# Pairing with a strand edge on HypA

An exposed β-strand edge offers backbone hydrogen bonds that water can make just as well. A binder has to replace that water and also fit its side chains against the surrounding surface. This is the problem on the hydrogenase maturation factor HypA from Vibrio sp. vnigr-6D03, where a strand of alternating charged and hydrophobic residues runs beside a glutamine-rich helix. All structures and binding outcomes here are computed, and none has been tested by experiment.

Target sequence: MHEMSICESIVQTLDQQAQQQSFSRVKTVCLEIGQLASVEIDALTFCFDVVANDTIAHGAELVIERVAGSAWCEPCQRTVALEARYSPCQYCGSFGLLLTGGDEMRIKEVEVN

Starting 63-residue minibinder: QNLLENLRRSESAELIREYREGKRTYIIFEVSEEDDYRVIVVAYRDSPNDEEWKYKLIFEPLQ

Predicted complex (target, then binder):
């Protein structure tokens, strides 16, 4: 499951930081998940609770920040909103825009003890 | 033992900034740099009377 693998990677990253910084408990994990990232949020939340069990992230609050899709339109010389990856520029109709946001899948910040 | 003391003694943690905003004190360290992000530790307390510090890790993109 895609969401399970994402959560395993997140917890592994947190374990690495815990070893480096000498903390032993995670209170909050904030993720940036783009609208275009093809991630099912309910599944991700469930997988996180499962994967975090018996780890330093057990019981941590998961906070998800959504990031709107955006792309650079070379003909228009501006950033435009993008609802789907293959959508044309709403202003000039050009395709093949350069994605500038909305595909994020990353840890933004973590509160620890 | 407190994480702030460990950060101050660490050879790999670089103090970036220390400041107050209202009653809250912030102490900011850069503690690691990976291929596509760096990790910043923010130690903070809500008032000078608090004996315990709170900690936040920020994963800052490099690209």
């Amino acid at each position: 499951m895609h969401e399970m693998s994402i959560c395993e990677s997140i917890v592994q990253t947190l374990d690495q930081q815990a070893q480096q910084q000498s903390f032993s408990r995670v209170k909050t994990v904030c993720l940036e998940i783009g609208q275009l990232a093809s991630v099912e949020i309910d599944a991700l939340t469930f997988c996180f609770d499962v994967v975090a069990n018996d780890t330093i992230a057990h019981g941590a609050e998961l906070v998800i920040e959504r990031v709107a899709g955006s792309a650079w339109c070379e003909p228009c010389q501006r950033t435009v909103a993008l609802e789907a990856r293959y959508s044309p520029c709403q202003y000039c109709g050009s395709f093949g825009l350069l994605l500038t946001g909305g595909d994020e899948m990353r840890i933004k910040e973590v509160e620890v003890n | 033992q407190n994480l702030l003391e460990n950060l101050r003694r660490s050879e790999s943690a670089e103090l970036i900034r220390e400041y107050r905003e209202g009653k809250r004190t912030y102490i900011i360290f850069e503690v690691s740099e990976e291929d596509d992000y760096r990790v910043i530790v923010v130690a903070y307390r809500d008032s000078p009377n608090d004996e315990e510090w709170k900690y936040k890790l920020i994963f800052e993109p490099l690209q």

In the starting model, the binder's fourth strand pairs with the target strand from Arg106 to Val112. Binder Leu57 and Phe59 face the gap between that strand and the target's helix, while binder Lys56 forms a salt bridge with target Glu109. Binder Leu3 and Val31 rest against target Gln21, binder Val39 against target Gln17, and binder Pro61 against target Arg106.

Each candidate changes binder residues in the best design so far, called the parent, and is compared with it.

## The paired strand and the first helix

How does Leu7→Phe/Leu57→Lys change predicted binding? It erodes it severely. In the parent, binder Leu7 only grazes target Gln21, but Leu57 nestles among target Gln17, Phe23 and Val112 and hydrogen-bonds through its backbone to target Val110. The candidate yields no reliable bound structure. Burying a charge beside those hydrophobic side chains is a plausible cause, though Phe7 may contribute.

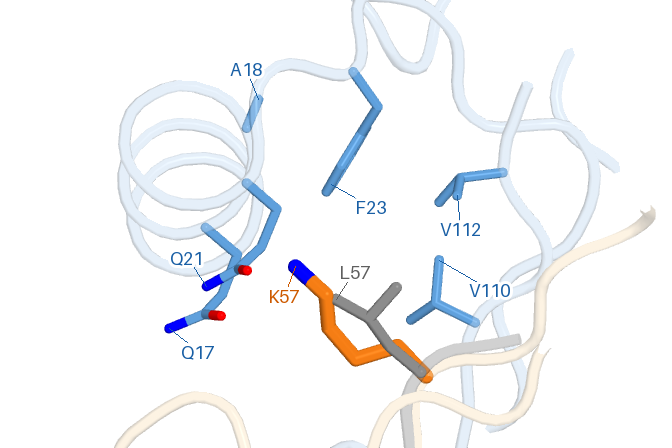
Leu57→Lys laid onto the parent's pose near target Gln17, Phe23 and Val112, with the old side chain gray, the new one orange and target residues blue. These views use one predicted model apiece and draw its polar contacts as dashes; a bond that most other predictions lack is treated as absent in the text.

Would Asn2→Ser/Leu3→Met count as affinity-maturing? Yes, predicted affinity rises, and this candidate becomes the parent. Neither Asn nor Ser at binder position 2 holds a steady contact. In the first helix, Leu3 meets only target Gln21, whereas Met3 also reaches target Phe23 and Val112. The longer, flexible side chain probably covers more of this hydrophobic patch, although the two changes are not tested apart.

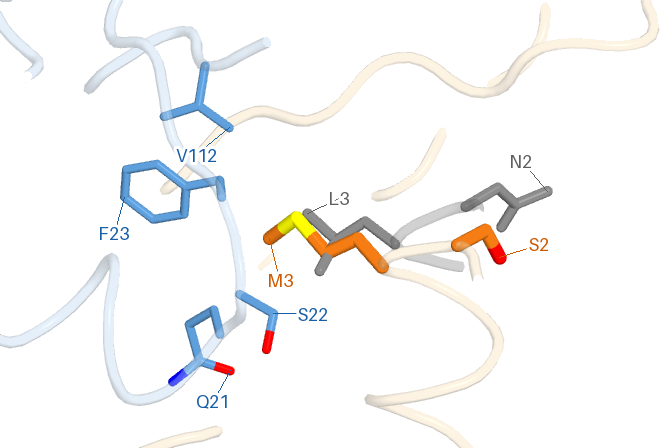
Leu3→Met and Asn2→Ser, with target Gln21, Ser22, Phe23 and Val112.

What happens to binding in the Val39→Ile/Pro61→Lys candidate? It is predicted to stay about the same, and the parent is kept. Ile39, in the binder's third strand, leans on target Gln17 as valine does. Lys61 still lies against target Arg106 but brings a like charge close to it. Both changes may be harmless, or their effects may cancel.

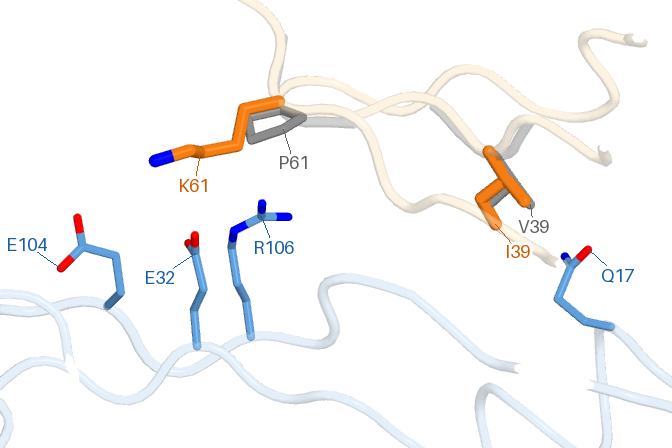
Pro61→Lys and Val39→Ile, with target Gln17, Glu104 and Arg106.

Is Tyr37→Trp/Leu57→Gln tolerated without loss of affinity? No, the predicted loss is large. Binder Tyr37, in the third strand, only brushes target Thr13 in the parent, and the candidate has no dependable docking arrangement. Glutamine is uncharged, so polarity alone may be unwelcome beside target Phe23 and Val112. The bulk of Trp37 could also be responsible.

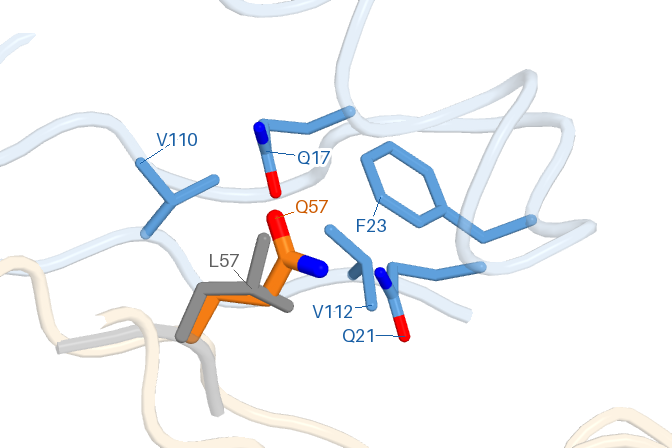
Leu57→Gln, with target Gln17, Phe23, Val110 and Val112.

What does Met3→Tyr/Ser32→Gln do to modelled binding? It weakens it sharply. Binder Tyr3 keeps target Gln21 and Phe23 but misses Val112, perhaps because a rigid ring cannot follow methionine's path. In the binder's second strand, Gln32 gives up serine's faint contact with target Gln17 and Gln20.

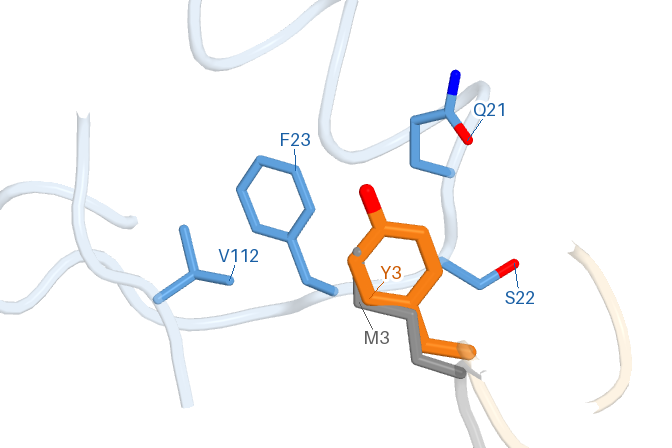
Met3→Tyr, with target Gln21, Phe23 and Val112.

## The face against the target's helix

Does Tyr37→Phe/Val39→Glu mature affinity? No, predicted affinity falls steeply. Binder Phe37 loses its light touch on target Thr13, and Glu39 trades valine's nonpolar contact with target Gln17 for a hydrogen bond. Binder Val31 also leaves target Gln21, and binder Phe59 loses side-chain contact with target Thr13 and Lys108. The new bond seems poor compensation for the looser fit.

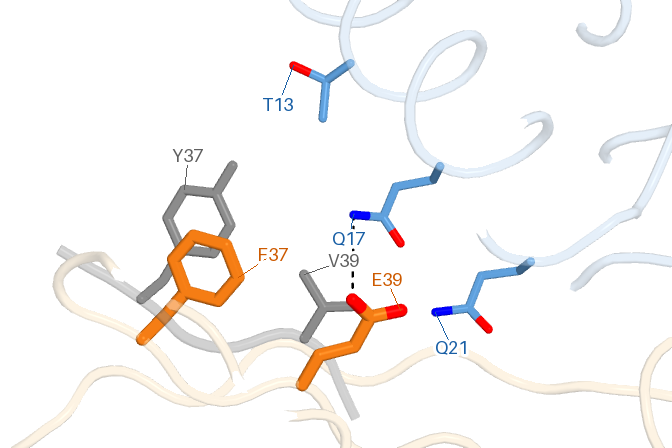
Val39→Glu and Tyr37→Phe, with target Thr13, Gln17 and Gln21.

Where does binding go with Val39→His/Leu57→His? It likely goes down a long way. Both aliphatic side chains adjoin target Gln17 in the parent, and with polar rings in their place the complex cannot be modelled with confidence. This fits a preference for nonpolar side chains here, without showing which position matters more.

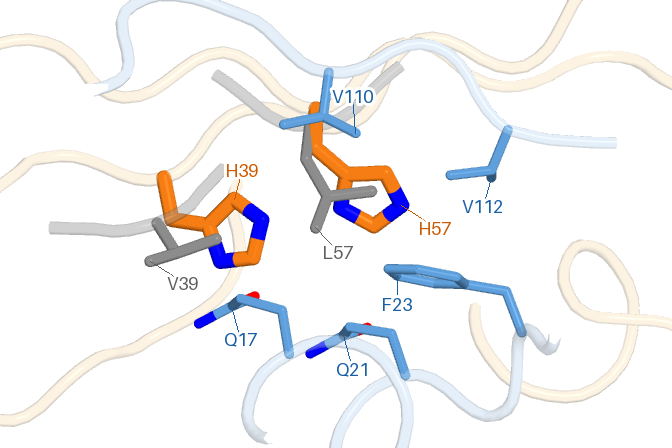
Leu57→His and Val39→His, with target Gln17, Phe23 and Val112.

Can the binder take Tyr37→Phe/Phe59→Asn without losing affinity? No, much of the predicted affinity is lost. The parent's Phe59 ring lies against target Thr13, Gln17, Ile107 and Lys108. Asn59 keeps the backbone bonds to target Arg106 and Lys108, but replaces the ring's contacts with hydrogen bonds to Gln17 and the Ile107 backbone.

Binder Phe37 now meets target Arg106, and binder Leu57 and Ile58 pick up contacts, while binder Met3, Val31 and Val39 each lose ground. Polar bonds appear unable to stand in for the ring, though Phe37 is also present in an earlier large loss.

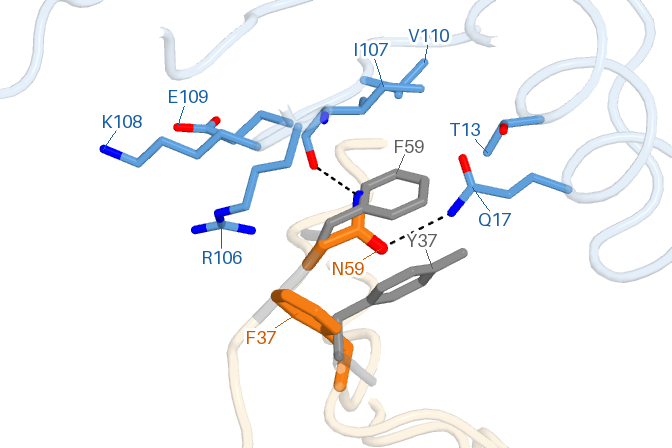
Phe59→Asn and Tyr37→Phe, with target Thr13, Gln17, Arg106, Ile107 and Lys108.

## Side chains along the strand pairing

How does Tyr44→Lys/Leu57→Ala affect predicted binding? It erodes it. Lys44, in the binder's third strand, loses tyrosine's marginal contact with target Glu111 and forms no steady salt bridge. Ala57 keeps the backbone bond to target Val110 but is too short to reach Gln17, Phe23 or Val112. New contacts from binder Asn6, Ser32 and Phe59 apparently do not make up for the vacated space.

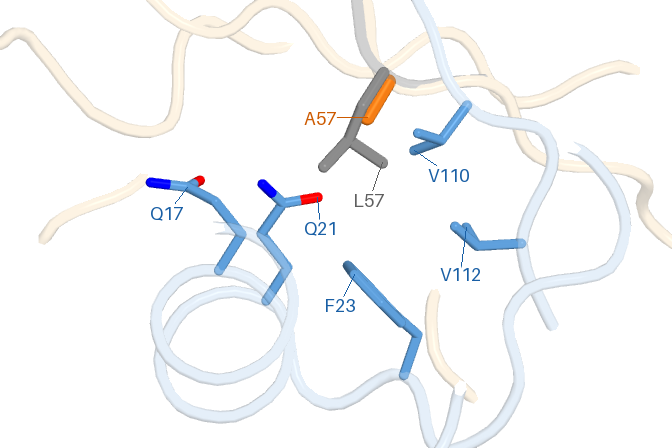
Leu57→Ala, with target Gln17, Phe23, Val110 and Val112.

Is Tyr55→Phe/Lys56→Asn an affinity-maturing pair? No, it lowers predicted affinity. Binder Phe55 retains the backbone bond to target Val112 and adds side-chain contact there. Asn56 touches target Glu109 and Glu111, but its link to Glu109 is a hydrogen bond in place of lysine's salt bridge. Binder Asn6, Ile58 and Phe59 gain contacts too, so the decline may reflect the lost charge pairing or the missing tyrosine hydroxyl.

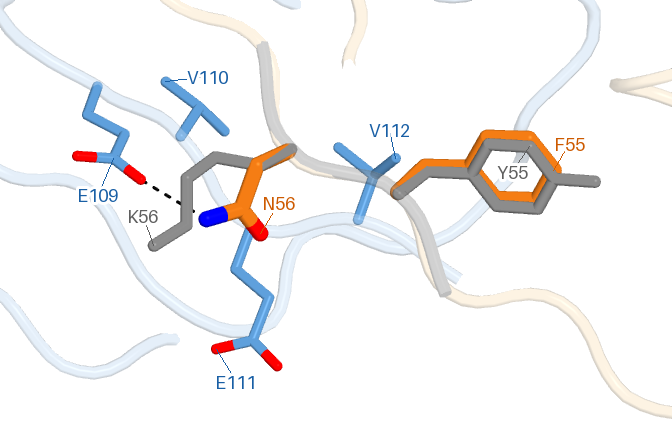
Lys56→Asn and Tyr55→Phe, with target Glu109, Glu111 and Val112.

What becomes of binding with Met3→Ile/Phe59→Tyr? It is expected to drop sharply. Binder Ile3 keeps target Phe23 but exchanges Gln21 and Val112 for Ser22 and Asn113. Tyr59 holds its backbone bonds, yet its ring settles only against target Ile107, and binder Val39 parts from target Gln17. The added hydroxyl may fit poorly beneath the helix, and branched isoleucine may lack methionine's reach.

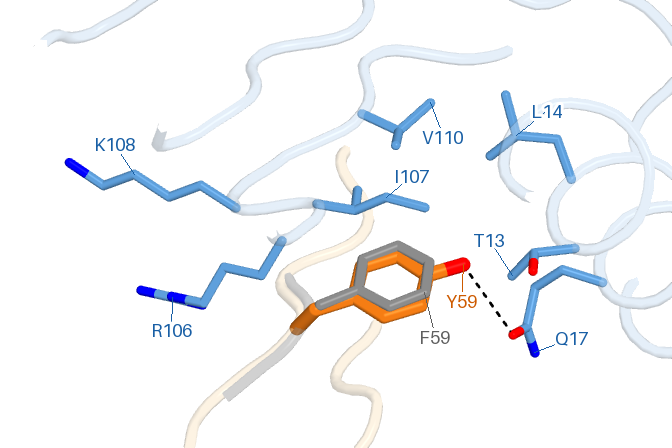
Phe59→Tyr, with target Thr13, Gln17, Ile107 and Lys108.

Is Val31→Thr/Phe59→Leu accepted with affinity intact? No, predicted affinity declines. Thr31, in the binder's second strand, hydrogen-bonds to target Gln21 where valine makes a nonpolar contact. Leu59 keeps target Ile107 and the backbone bond to Lys108, but loses the helix contacts and the bond to Arg106. Being hydrophobic is probably not enough at position 59 without the ring's breadth.

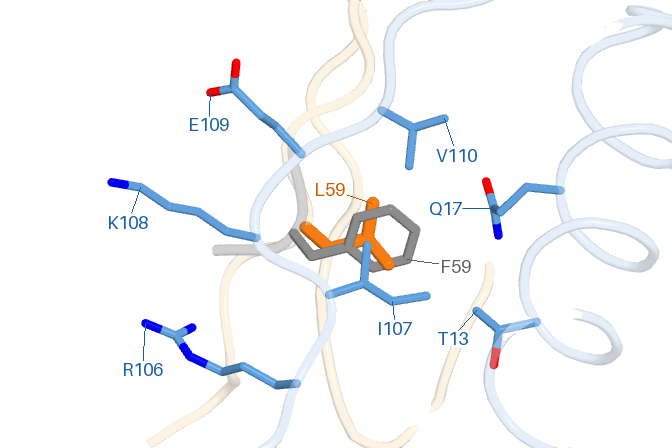
Phe59→Leu, with target Thr13, Gln17, Arg106, Ile107 and Lys108.

How does Phe59→Ser/Pro61→Trp alter computed binding? It erodes it greatly. Binder Ser59 keeps only the backbone bond to target Lys108. The binder shifts, and Trp61 leaves proline's place by target Arg106 to lie against Thr13, Gln17, Ile107 and Val110, also bonding to the Ile107 backbone.

Binder Glu33 gains hydrogen bonds to the target's helix and binder Lys56 reaches target Glu111, but binder Val39 and Leu57 lose target Gln17. Tryptophan seems to take over the vacated aromatic site at a cost to the rest of the fit.

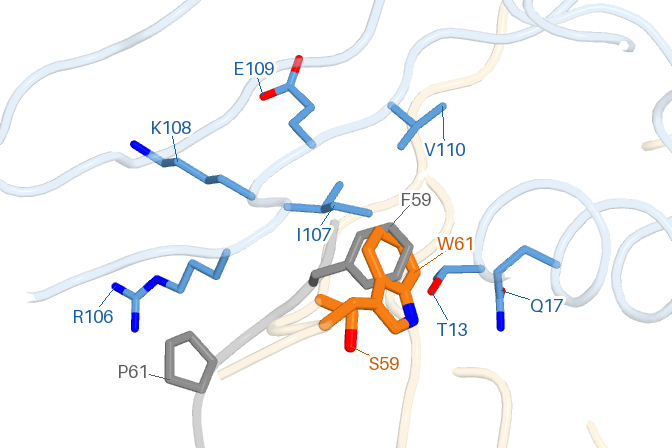
Phe59→Ser and Pro61→Trp, with target Thr13, Gln17, Arg106, Ile107 and Val110.

## Around the far end of the target's strand

Would Val41→Glu/Tyr55→Leu be considered affinity-maturing? No, a large loss is predicted. Glu41, in the binder's third strand, skims target Gln21 much as valine does. Leu55 keeps the backbone bond to target Val112 and adds side-chain contact, and binder Phe59 gains target Val110. However, binder Met3 loses target Gln21 and Val112, and binder Leu57 loses target Gln17. The changes may disturb how these neighbors sit, which would make the effect indirect.

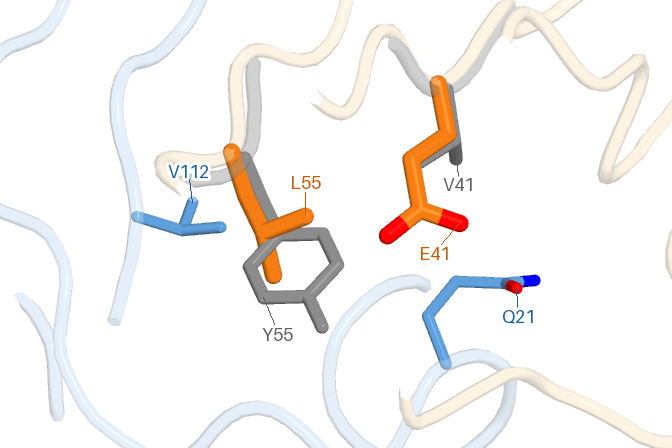
Tyr55→Leu and Val41→Glu, with target Gln21 and Val112.

What happens to binding with Asn6→Ile/Leu57→Ala? It likely falls steeply. Position 6, in the binder's first helix, remains at the fringe of target Ser22. Ala57 again keeps its backbone bond while losing leucine's side-chain contacts, and binder Phe59 again reaches target Val110. The repeat points to the missing leucine, but the contacts do not explain why this loss exceeds the earlier one with alanine.

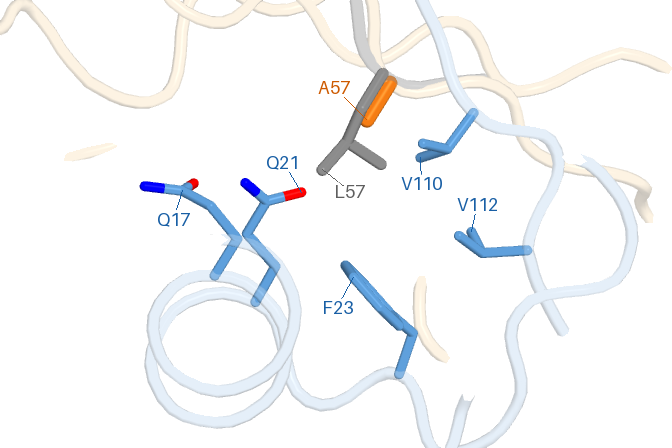
Leu57→Ala, with target Gln17, Gln21, Phe23 and Val112.

Is Ile40→Tyr/Tyr44→Trp tolerated without loss of affinity? Yes, predicted affinity even improves, and this candidate becomes the parent. Binder position 40, in the third strand, has no steady target contact before or after. Trp44 lies against target Glu111, which tyrosine scarcely reaches. The larger ring plausibly covers the glutamate's methylene groups, though Tyr40 could help through the binder's own fold.

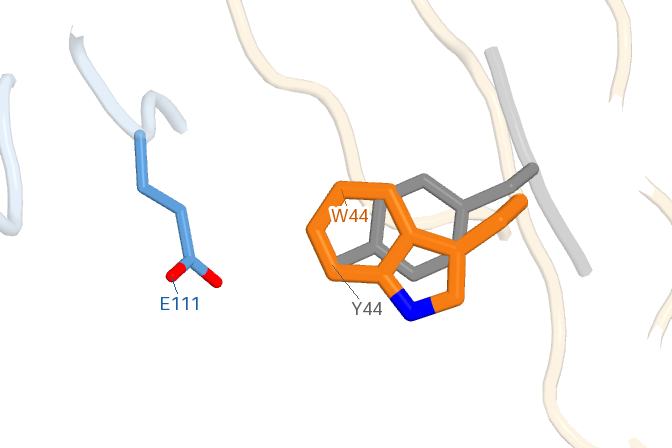
Tyr44→Trp, with target Glu111.

What does Leu57→Met/Glu60→Met do to predicted binding? It weakens it severely. Binder Met57 preserves leucine's partners and backbone bond, while its strand neighbor Met60 loses glutamate's slight contact with target Arg106. Binder Val39 leaves target Gln17, and binder Phe59 loses its bond to Arg106. These modest differences do not fully explain the drop. Leucine's branched shape may matter, as may the negative charge near the arginine.

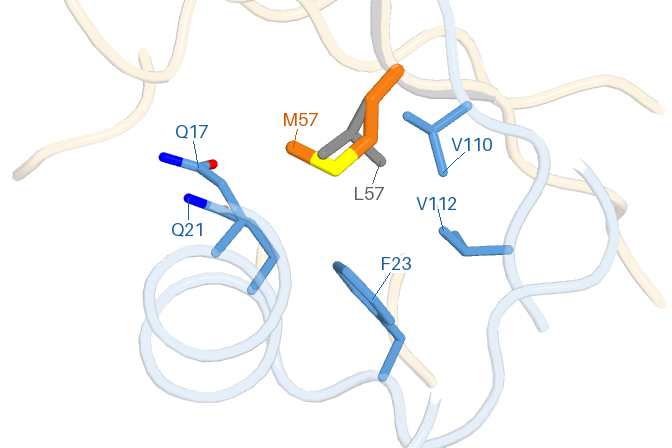
Leu57→Met, with target Gln17, Phe23, Val110 and Val112.

## The resulting complex

The best design carries Asn2→Ser/Leu3→Met/Ile40→Tyr/Tyr44→Trp. Its interface is modelled with confidence, and it is predicted to bind far better than the starting design.

Final sequence: QSMLENLRRSESAELIREYREGKRTYIIFEVSEEDDYRVYVVAWRDSPNDEEWKYKLIFEPLQ

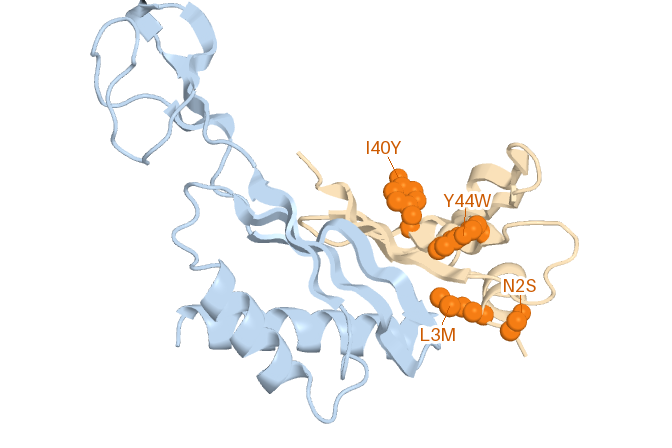
The whole final complex, with the target pale blue, the binder pale orange and side chains that differ from the start as orange spheres.

## What HypA asks of a binder

The predictions favor a binder strand whose positions 55, 57 and 59 pair with the backbone of target Val112, Val110 and Lys108. Its side chains appear just as important. Leucine is favored at binder position 57, against target Gln17, Phe23 and Val112, and phenylalanine at 59, against target Thr13, Ile107 and Lys108. Every candidate replacing either has weaker predicted binding, though each also carries a second change.

Around this core, the models favor flexible methionine at binder position 3 for target Phe23 and Val112, and tryptophan at 44 for target Glu111. They also support keeping binder Lys56 opposite target Glu109, with Tyr55 beside it, and compact aliphatic side chains at binder positions 31 and 39 against the target's glutamines. Binder position 61 appears to accept lysine as well as proline.

The predictions argue against polar, charged or undersized side chains at 57 and 59, and even against close relatives such as Met57 and Tyr59. They also discourage trading a snug nonpolar contact for a hydrogen bond to the target's helix, however polar that helix looks.